User: I want to understand what makes a nanobody better against an RNA-binding protein from Helicobacter. The sequence I have may be only one domain of it. Here are the starting sequences, and I number residues sequentially along each chain.

Target: MQSIYVGNLCLSASWQQVMDLFAQYGDVISIRIIKNRQKCYAFIEMEQHNAEYAIQSLNEFMFLGRTLRVGLAKKEKE

Starting nanobody: QVQLQESGGGLVQAGGSLRLSCAASGTNFGKVYKGWYRQAPGKERELVASIEGDKNITYADSVKGRFTISRDNAKNTVYLQMNSLKPEDTAVYYCAVFVEPSDDDGWFKAYWGQGTQVTVSS

Folding the sequences together gives this model.
């Protein structure tokens, strides 16, 4: 199980939009979206091989008008 | 623990119909999001249809007018009625269920079926 950081999301991004994007690369196990007035980002959990594929495919991808920053997250639970 | 069982796949001639079913156990269906996804050979997985609550239904453009998602909360089951099938619909179809956070931790949990094959011959 691997946590993924998804940065620079559009403020209007929904959890479902982000879920559908990452689900292309394997089963998404869980998702948490964090937003405040200026920033929106997410954490996603996937099996390690699927997570690596998703990161390689989606880092710097244009999504909802913004260039995503996608990388490995530090573990905060498990 | 949530478990999903897909059924209803198979081989069908172009123009035909199939109805997929996804029965869930271990959760109450009433307040969860449900979806069907598919993965064709050599392609990435894509959303086919999703349903949230009573009325928020989304379809992929490629299936609009041909496929219908529905649910039966009493049976904890979500359905995909597939009409006017085309060879391009050939794929493994996956059911997914998404459970809203219950303890204000902000985490949606997703559960995925193992997939059912749909093959549409010309």

How does this design sit on the target?

Reply: Structures and effects alike are computed, not measured: each reported effect rests on the interface score that a structure prediction model gives. In the model, the nanobody covers a helical patch of the target (Trp15, Gln16, Met19, Asp20, Ala23) and the neighbouring strand, Ile29 to Ile33. From the binder, Tyr33 in CDR1 and Phe98 and Phe108 in CDR3 pack on target Trp15. The CDR3 backbone pairs with the strand, through Phe108 to Ile31 and Ala110 to Ile29, while Trp107 lies over Ser30, Ile31 and Arg32. Framework residues work too: Arg45 forms a salt bridge with target Asp27 and hydrogen-bonds to the backbone of Ala23 and Gly26, and Trp112 packs on Ala23 and Asp27.

User: Take that design as the parent. What's the predicted binding outcome of F98Q, in CDR3?

Reply: A large reduction, by prediction. Phe98 packs on target Trp15 and Met19, and Gln98 still touches both. The likely problem is polarity: Gln is a poorer partner for these two largely nonpolar side chains than an aromatic ring. Arg45 also loses its hydrogen bonds to the backbone of Ala23 and Gly26. The parent stays.

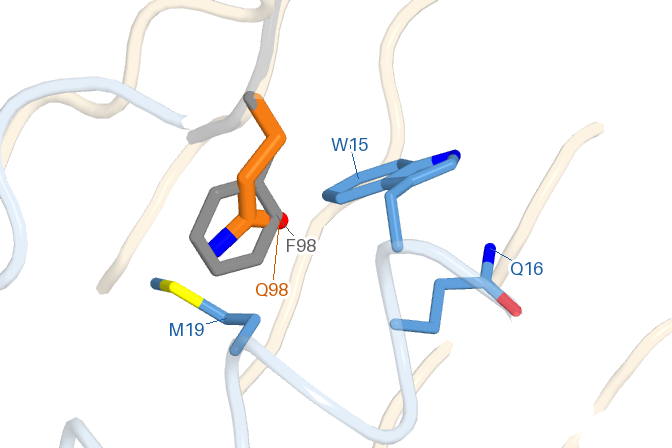
Close-up of F98Q, with the old side chain in gray, the new one in orange and target residues Trp15, Gln16 and Met19 in blue. The close-ups each come from a single predicted structure, whose polar contacts are dashed; the discussion ignores those that don't recur across predictions.

User: Does A110M, further along CDR3, hurt the binder's predicted binding?

Reply: Yes, it hurts predicted binding badly. In the parent, Ala110 pairs backbone to backbone with target Ile29. The model can't place Met110 with any confidence, so its contacts say little. Size is a plausible reason, since Met is much larger than Ala. The parent is unchanged.

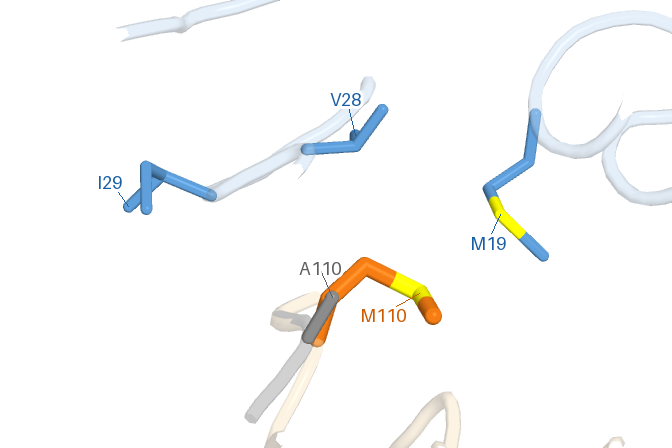
Close-up of A110M, with target residues Met19, Val28 and Ile29.

User: Is W107L, also in CDR3, an upgrade over the parent for binding?

Reply: Yes, it's a predicted upgrade, and this mutant becomes the parent. Trp107 packs on Ser30, Ile31, Arg32, Phe43 and Glu45 of the target, whereas Leu107 keeps only Arg32. Its neighbours gain, though: Asp105 forms a salt bridge with Arg32, Gly106 pairs backbone to backbone with Ile33, and Ala110 packs on Met19. Perhaps these new contacts more than repay the lost aromatic packing.

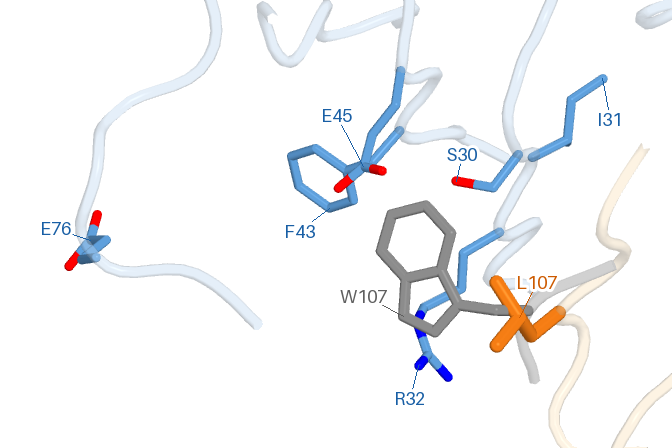
Close-up of W107L, with target residues Ser30, Ile31, Arg32, Phe43, Glu45 and Glu76.

User: Assume E52T + D103S + G106N is introduced into the Leu107 parent, one mutation in CDR2 and two in CDR3. Is binding to the target predicted to drop?

Reply: Yes, it's predicted to drop sharply. Positions 52 and 103 have no steady target contact before or after. At 106, Gly's backbone pairing with target Ile33 gives way to a hydrogen bond from the Asn side chain to Ile33's backbone. Arg45 again loses its bonds to the backbone of Ala23 and Gly26. Swapping backbone pairing for a side-chain bond may cost something, but the three mutations can't be separated. The parent stays.

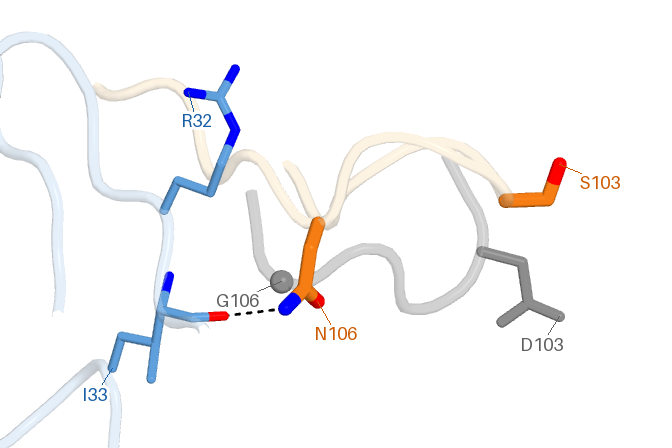
Close-up of G106N and D103S, with target residues Arg32 and Ile33.

User: What's the predicted outcome of Y33L + E52T + G106N, which adds a CDR1 mutation to two of those?

Reply: A reduction, by prediction. Leu33 still packs on target Trp15, as Tyr33 does, and position 52 stays without a steady contact. Asn106 makes only marginal contact with the strand, in place of Gly106's pairing with Ile33. Asp105 loses its backbone hydrogen bond to Arg32, and Arg45 its two backbone partners. Weaker hold on the strand is a reasonable inference, with no single mutation to blame. The parent is kept.

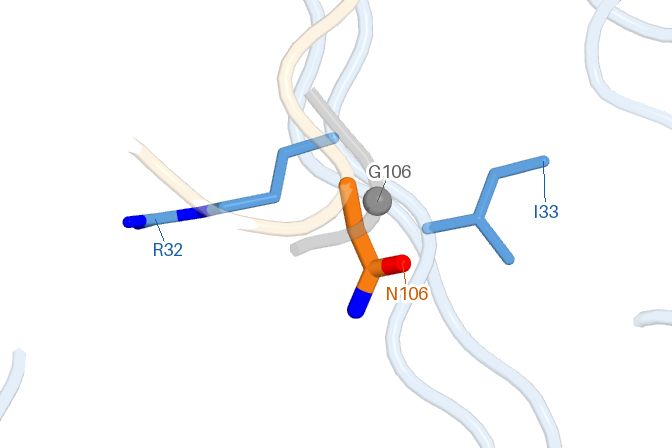
Close-up of G106N, with target residues Arg32 and Ile33.

User: Does F108Y, in CDR3, hurt the parent's predicted binding?

Reply: No, predicted binding is essentially unchanged. Like Phe108, Tyr108 packs on target Trp15 and pairs through its backbone with Ile31. Both side chains are aromatic, which probably explains why the swap is tolerated. With no gain, the parent stays as it is.

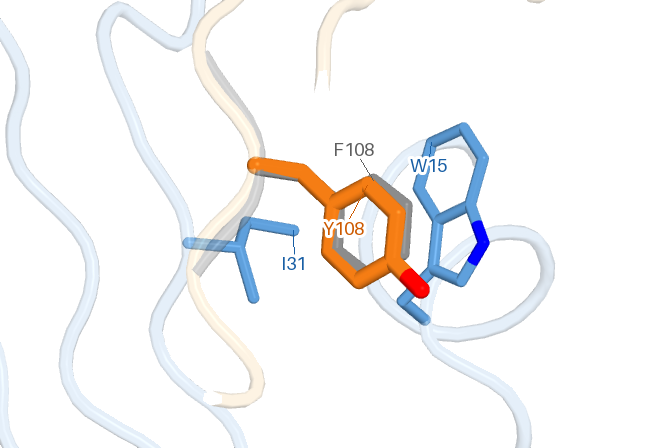
Close-up of F108Y, with target residues Trp15 and Ile31.

User: Is K31I, in CDR1, an upgrade over the parent?

Reply: No, it's a predicted downgrade. Neither Lys31 nor Ile31 of the binder has a steady target contact, so any effect is indirect. Nearby, Val32 now packs on target Trp15, Tyr33 on Gln16, and Glu52 hydrogen-bonds to Gln16. Against that, Tyr37 loses its bond to Gln16 and Arg45 its bonds to the backbone of Ala23 and Gly26. The contacts are mixed and don't settle the cause. The parent stays.

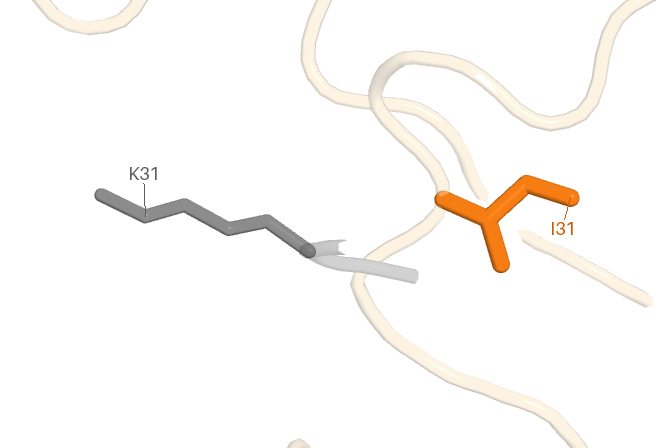
Close-up of K31I, with the old binder laid onto the new pose; no target residue is close enough to be drawn.

User: Assume three neighbouring CDR3 mutations, D105M + G106Y + L107D, are introduced. Is binding predicted to drop?

Reply: Yes, by a large margin in the prediction. Asp105 gives target Arg32 both a salt bridge and a backbone hydrogen bond, and Met105 gives neither. Tyr106 keeps the backbone pairing with Ile33 and adds packing on Ile33 and Lys35, while Asp107 still touches Arg32. Uncharged Met can't replace the lost salt bridge, which may contribute, but the mutations come as a set. The parent holds.

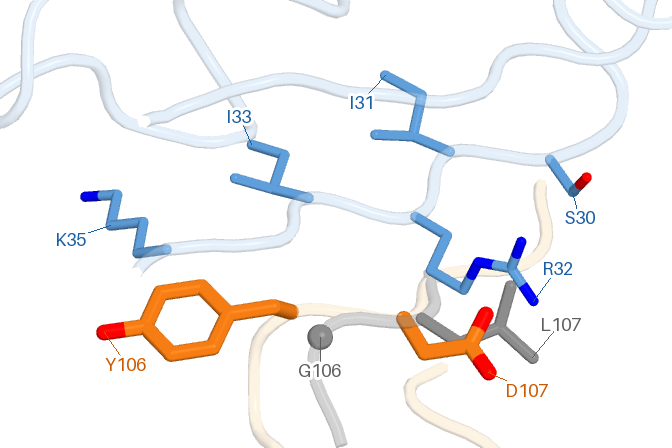
Close-up of G106Y and L107D, with target residues Ser30, Ile31, Arg32, Ile33 and Lys35.

User: What's the predicted outcome of Y33I on its own?

Reply: No meaningful shift is predicted. Ile33 packs on target Trp15 just as Tyr33 does, though Ala110 loses its contact with Met19. A nonpolar side chain seems to be enough here, at least in this parent, which is retained.

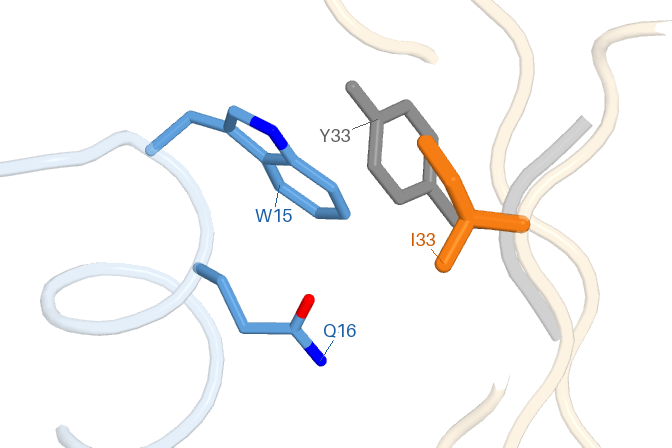
Close-up of Y33I, with target residues Trp15 and Gln16.

User: Does L107Y, which puts an aromatic back at 107, hurt predicted binding?

Reply: No, it's predicted to leave binding essentially unchanged. Tyr107 packs on target Ser30 as well as Arg32, and Phe108 gains packing on Ile31. Asp105, however, loses its backbone hydrogen bond to Arg32. The larger ring's extra contact and that loss may roughly cancel. Leu107 stays in the parent.

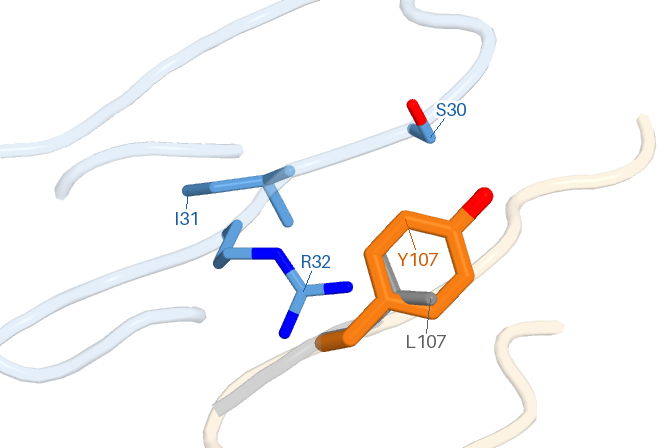
Close-up of L107Y, with target residues Ser30, Ile31 and Arg32.

User: Is A110V an upgrade over the parent?

Reply: No, it's a steep predicted downgrade. Val110 keeps the backbone pairing with target Ile29 and even packs on more of the target: Met19, Val28 and Ile29. Elsewhere, Tyr37 loses its bond to Gln16 and Arg45 its bonds to the backbone of Ala23 and Gly26. Like Met, Val is bulkier than Ala, so the likely inference is that this spot has little room for a side chain. The parent stays.

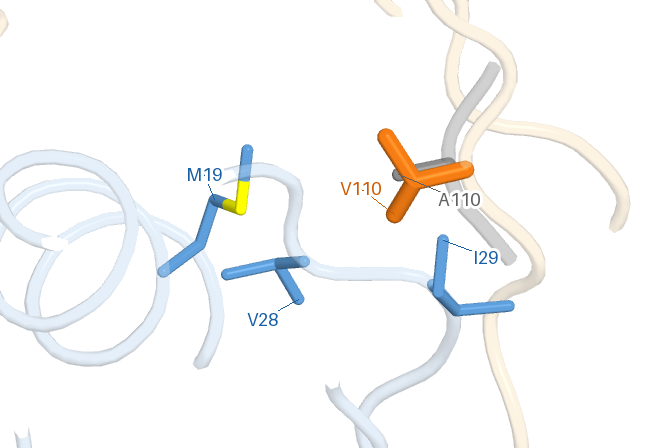
Close-up of A110V, with target residues Met19, Val28 and Ile29.

User: Assume K34M + D105P + A110G is introduced, one mutation in CDR1 and two in CDR3. Is binding predicted to drop?

Reply: No, it's predicted to rise, and this mutant becomes the new parent. Position 34 has no steady target contact either way. Pro105 gives up Asp105's salt bridge with target Arg32 but keeps the backbone hydrogen bond. Gly110 keeps the pairing with Ile29 without Ala's packing on Met19. Meanwhile Tyr33 gains packing on Gln16 and Met19 and a hydrogen bond to Asp20. Gly's small size suits a tight spot at 110, but the gain belongs to the set.

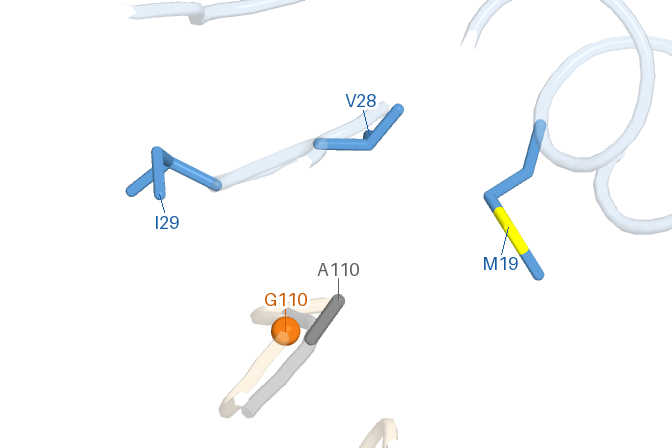
Close-up of A110G, with target residues Met19, Val28 and Ile29.

User: From this new parent, what's the predicted outcome of G30K + F98W + F108Y, one in CDR1 and two in CDR3?

Reply: A reduction, by prediction. Position 30 stays without a steady contact, and Tyr108 keeps Phe108's contacts. Trp98 holds Phe98's partners, Trp15, Met19 and Val28, and reaches Ser30 and Ile31 as well. But Tyr33 loses its bond to Asp20, Tyr37 its packing on Ala23, and Glu44 its packing on Tyr53. Trp's extra bulk may disturb these neighbours, though the set doesn't isolate it. The parent is kept.

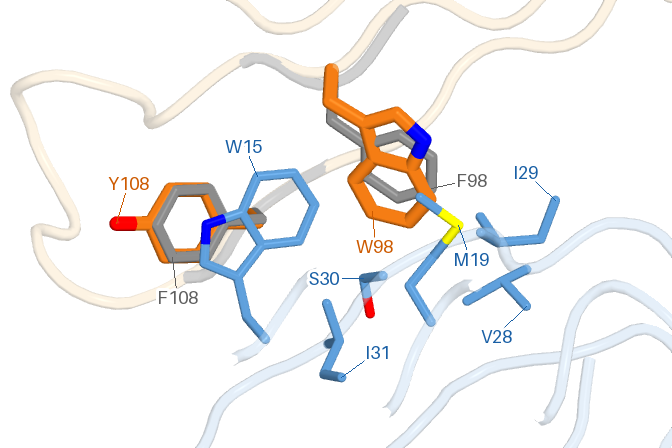
Close-up of F98W and F108Y, with target residues Trp15, Met19, Val28, Ile29, Ser30 and Ile31.

User: Does the CDR3 set D104N + G106H + L107F hurt predicted binding?

Reply: No, predicted binding stays about level. Asp104 has a salt bridge with target Arg32, and Asn104 replaces it with a hydrogen bond. His106 pairs through its backbone with Ile33, where Gly106 has only slight contact, and Phe107 packs on Ser30 as well as Arg32. Pro105 loses its backbone bond to Arg32. The new contacts may offset the lost charge pairing. The parent remains.

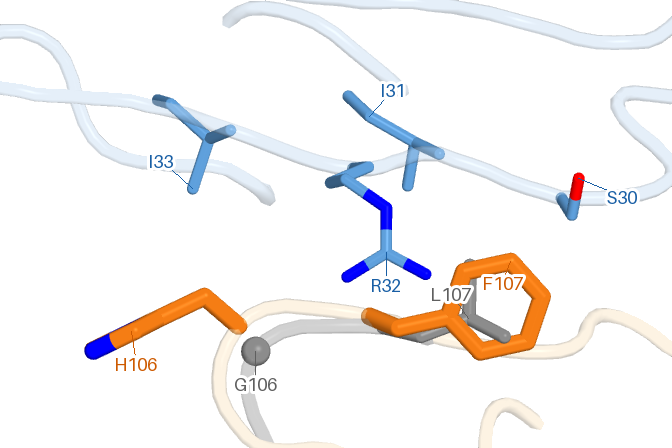
Close-up of L107F and G106H, with target residues Ser30, Ile31, Arg32 and Ile33.

User: Is E52Y, in CDR2, an upgrade over the parent?

Reply: No, it's a sideways move by prediction. Glu52 hydrogen-bonds to target Gln16, while Tyr52 only grazes it. That polar contact therefore seems to count for little in the prediction. The parent keeps Glu52.

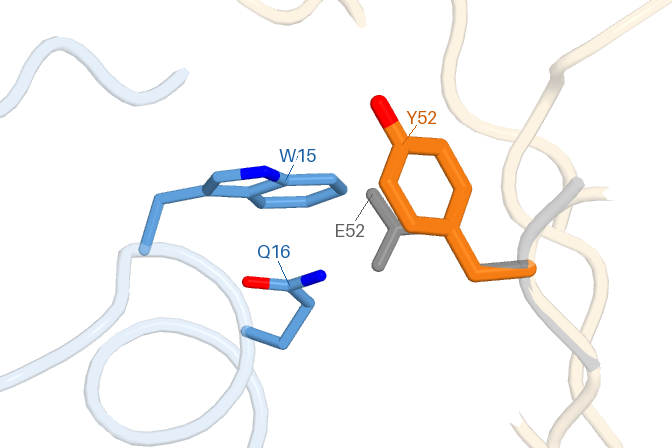
Close-up of E52Y, with target residues Trp15 and Gln16.

User: Assume Y33N + K109F + G110M is introduced, one in CDR1 and two in CDR3. Is binding predicted to drop?

Reply: Yes, it's predicted to fall heavily. Asn33 keeps packing on target Trp15 but loses Tyr33's contacts with Gln16, Met19 and Asp20. Phe109 packs on Ser30, and Met110 touches much of the strand, plus Trp15 and Met19, while still pairing with Ile29. More contact at 110 doesn't bring a better prediction, and Met's size there is again a plausible cost, though the three can't be separated. The parent stands.

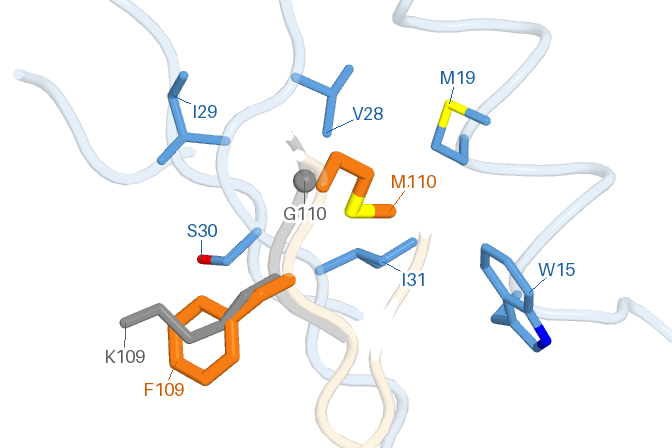
Close-up of G110M and K109F, with target residues Trp15, Met19, Val28, Ile29, Ser30 and Ile31.

User: So which design is the overall best?

Reply: The parent still standing, which is the starting nanobody with W107L + K34M + D105P + A110G. It's predicted to bind better than the start, though whether it really binds is unknown.

Best design: QVQLQESGGGLVQAGGSLRLSCAASGTNFGKVYMGWYRQAPGKERELVASIEGDKNITYADSVKGRFTISRDNAKNTVYLQMNSLKPEDTAVYYCAVFVEPSDDPGLFKGYWGQGTQVTVSS

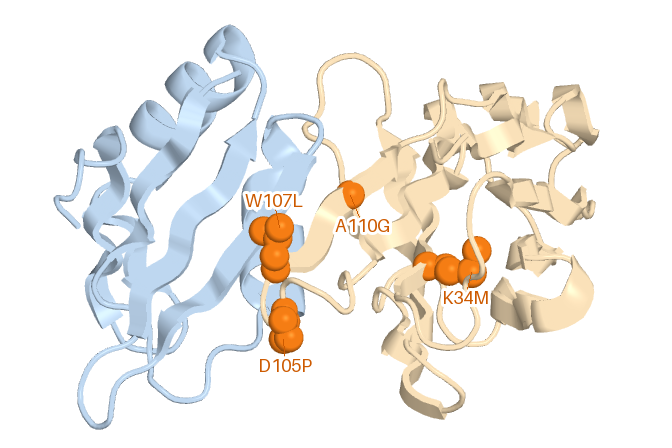
The whole final complex, with the target in pale blue, the binder in pale orange and the side chains that differ from the start as orange spheres.

User: What does this target want from a binder?

Reply: The predictions favor a nonpolar cluster over target Trp15 and Met19, beside a CDR3 backbone paired with the strand. Keep Phe at 98: Gln alone is far worse, and Trp appears only in a losing set. At 108, Phe and Tyr are interchangeable. Position 33 wants a side chain that packs on Trp15. Ile matches Tyr in the earlier parent, but Tyr later adds a bond to Asp20, and Leu and Asn appear only in losing sets.

Keep 110 small. Val and Met are each far worse alone, while Gly belongs to a winning set. At 107, Leu beats Trp and Tyr merely equals Leu; Asp appears only in a losing set. Near target Arg32, an acidic residue at 104 or 105 can supply a salt bridge, but it isn't clearly essential, since Pro105 sits in the best design and Asn104 in a level set.

Position 52 looks tolerant, as Tyr does no harm there. Avoid Ile at 31, even though Lys31 touches nothing steadily. Finally, protect Arg45's contacts with Ala23, Gly26 and Asp27. Arg45 itself is never mutated, but several weaker mutants lose some of its hydrogen bonds, so it's worth checking even when a mutation lies far away.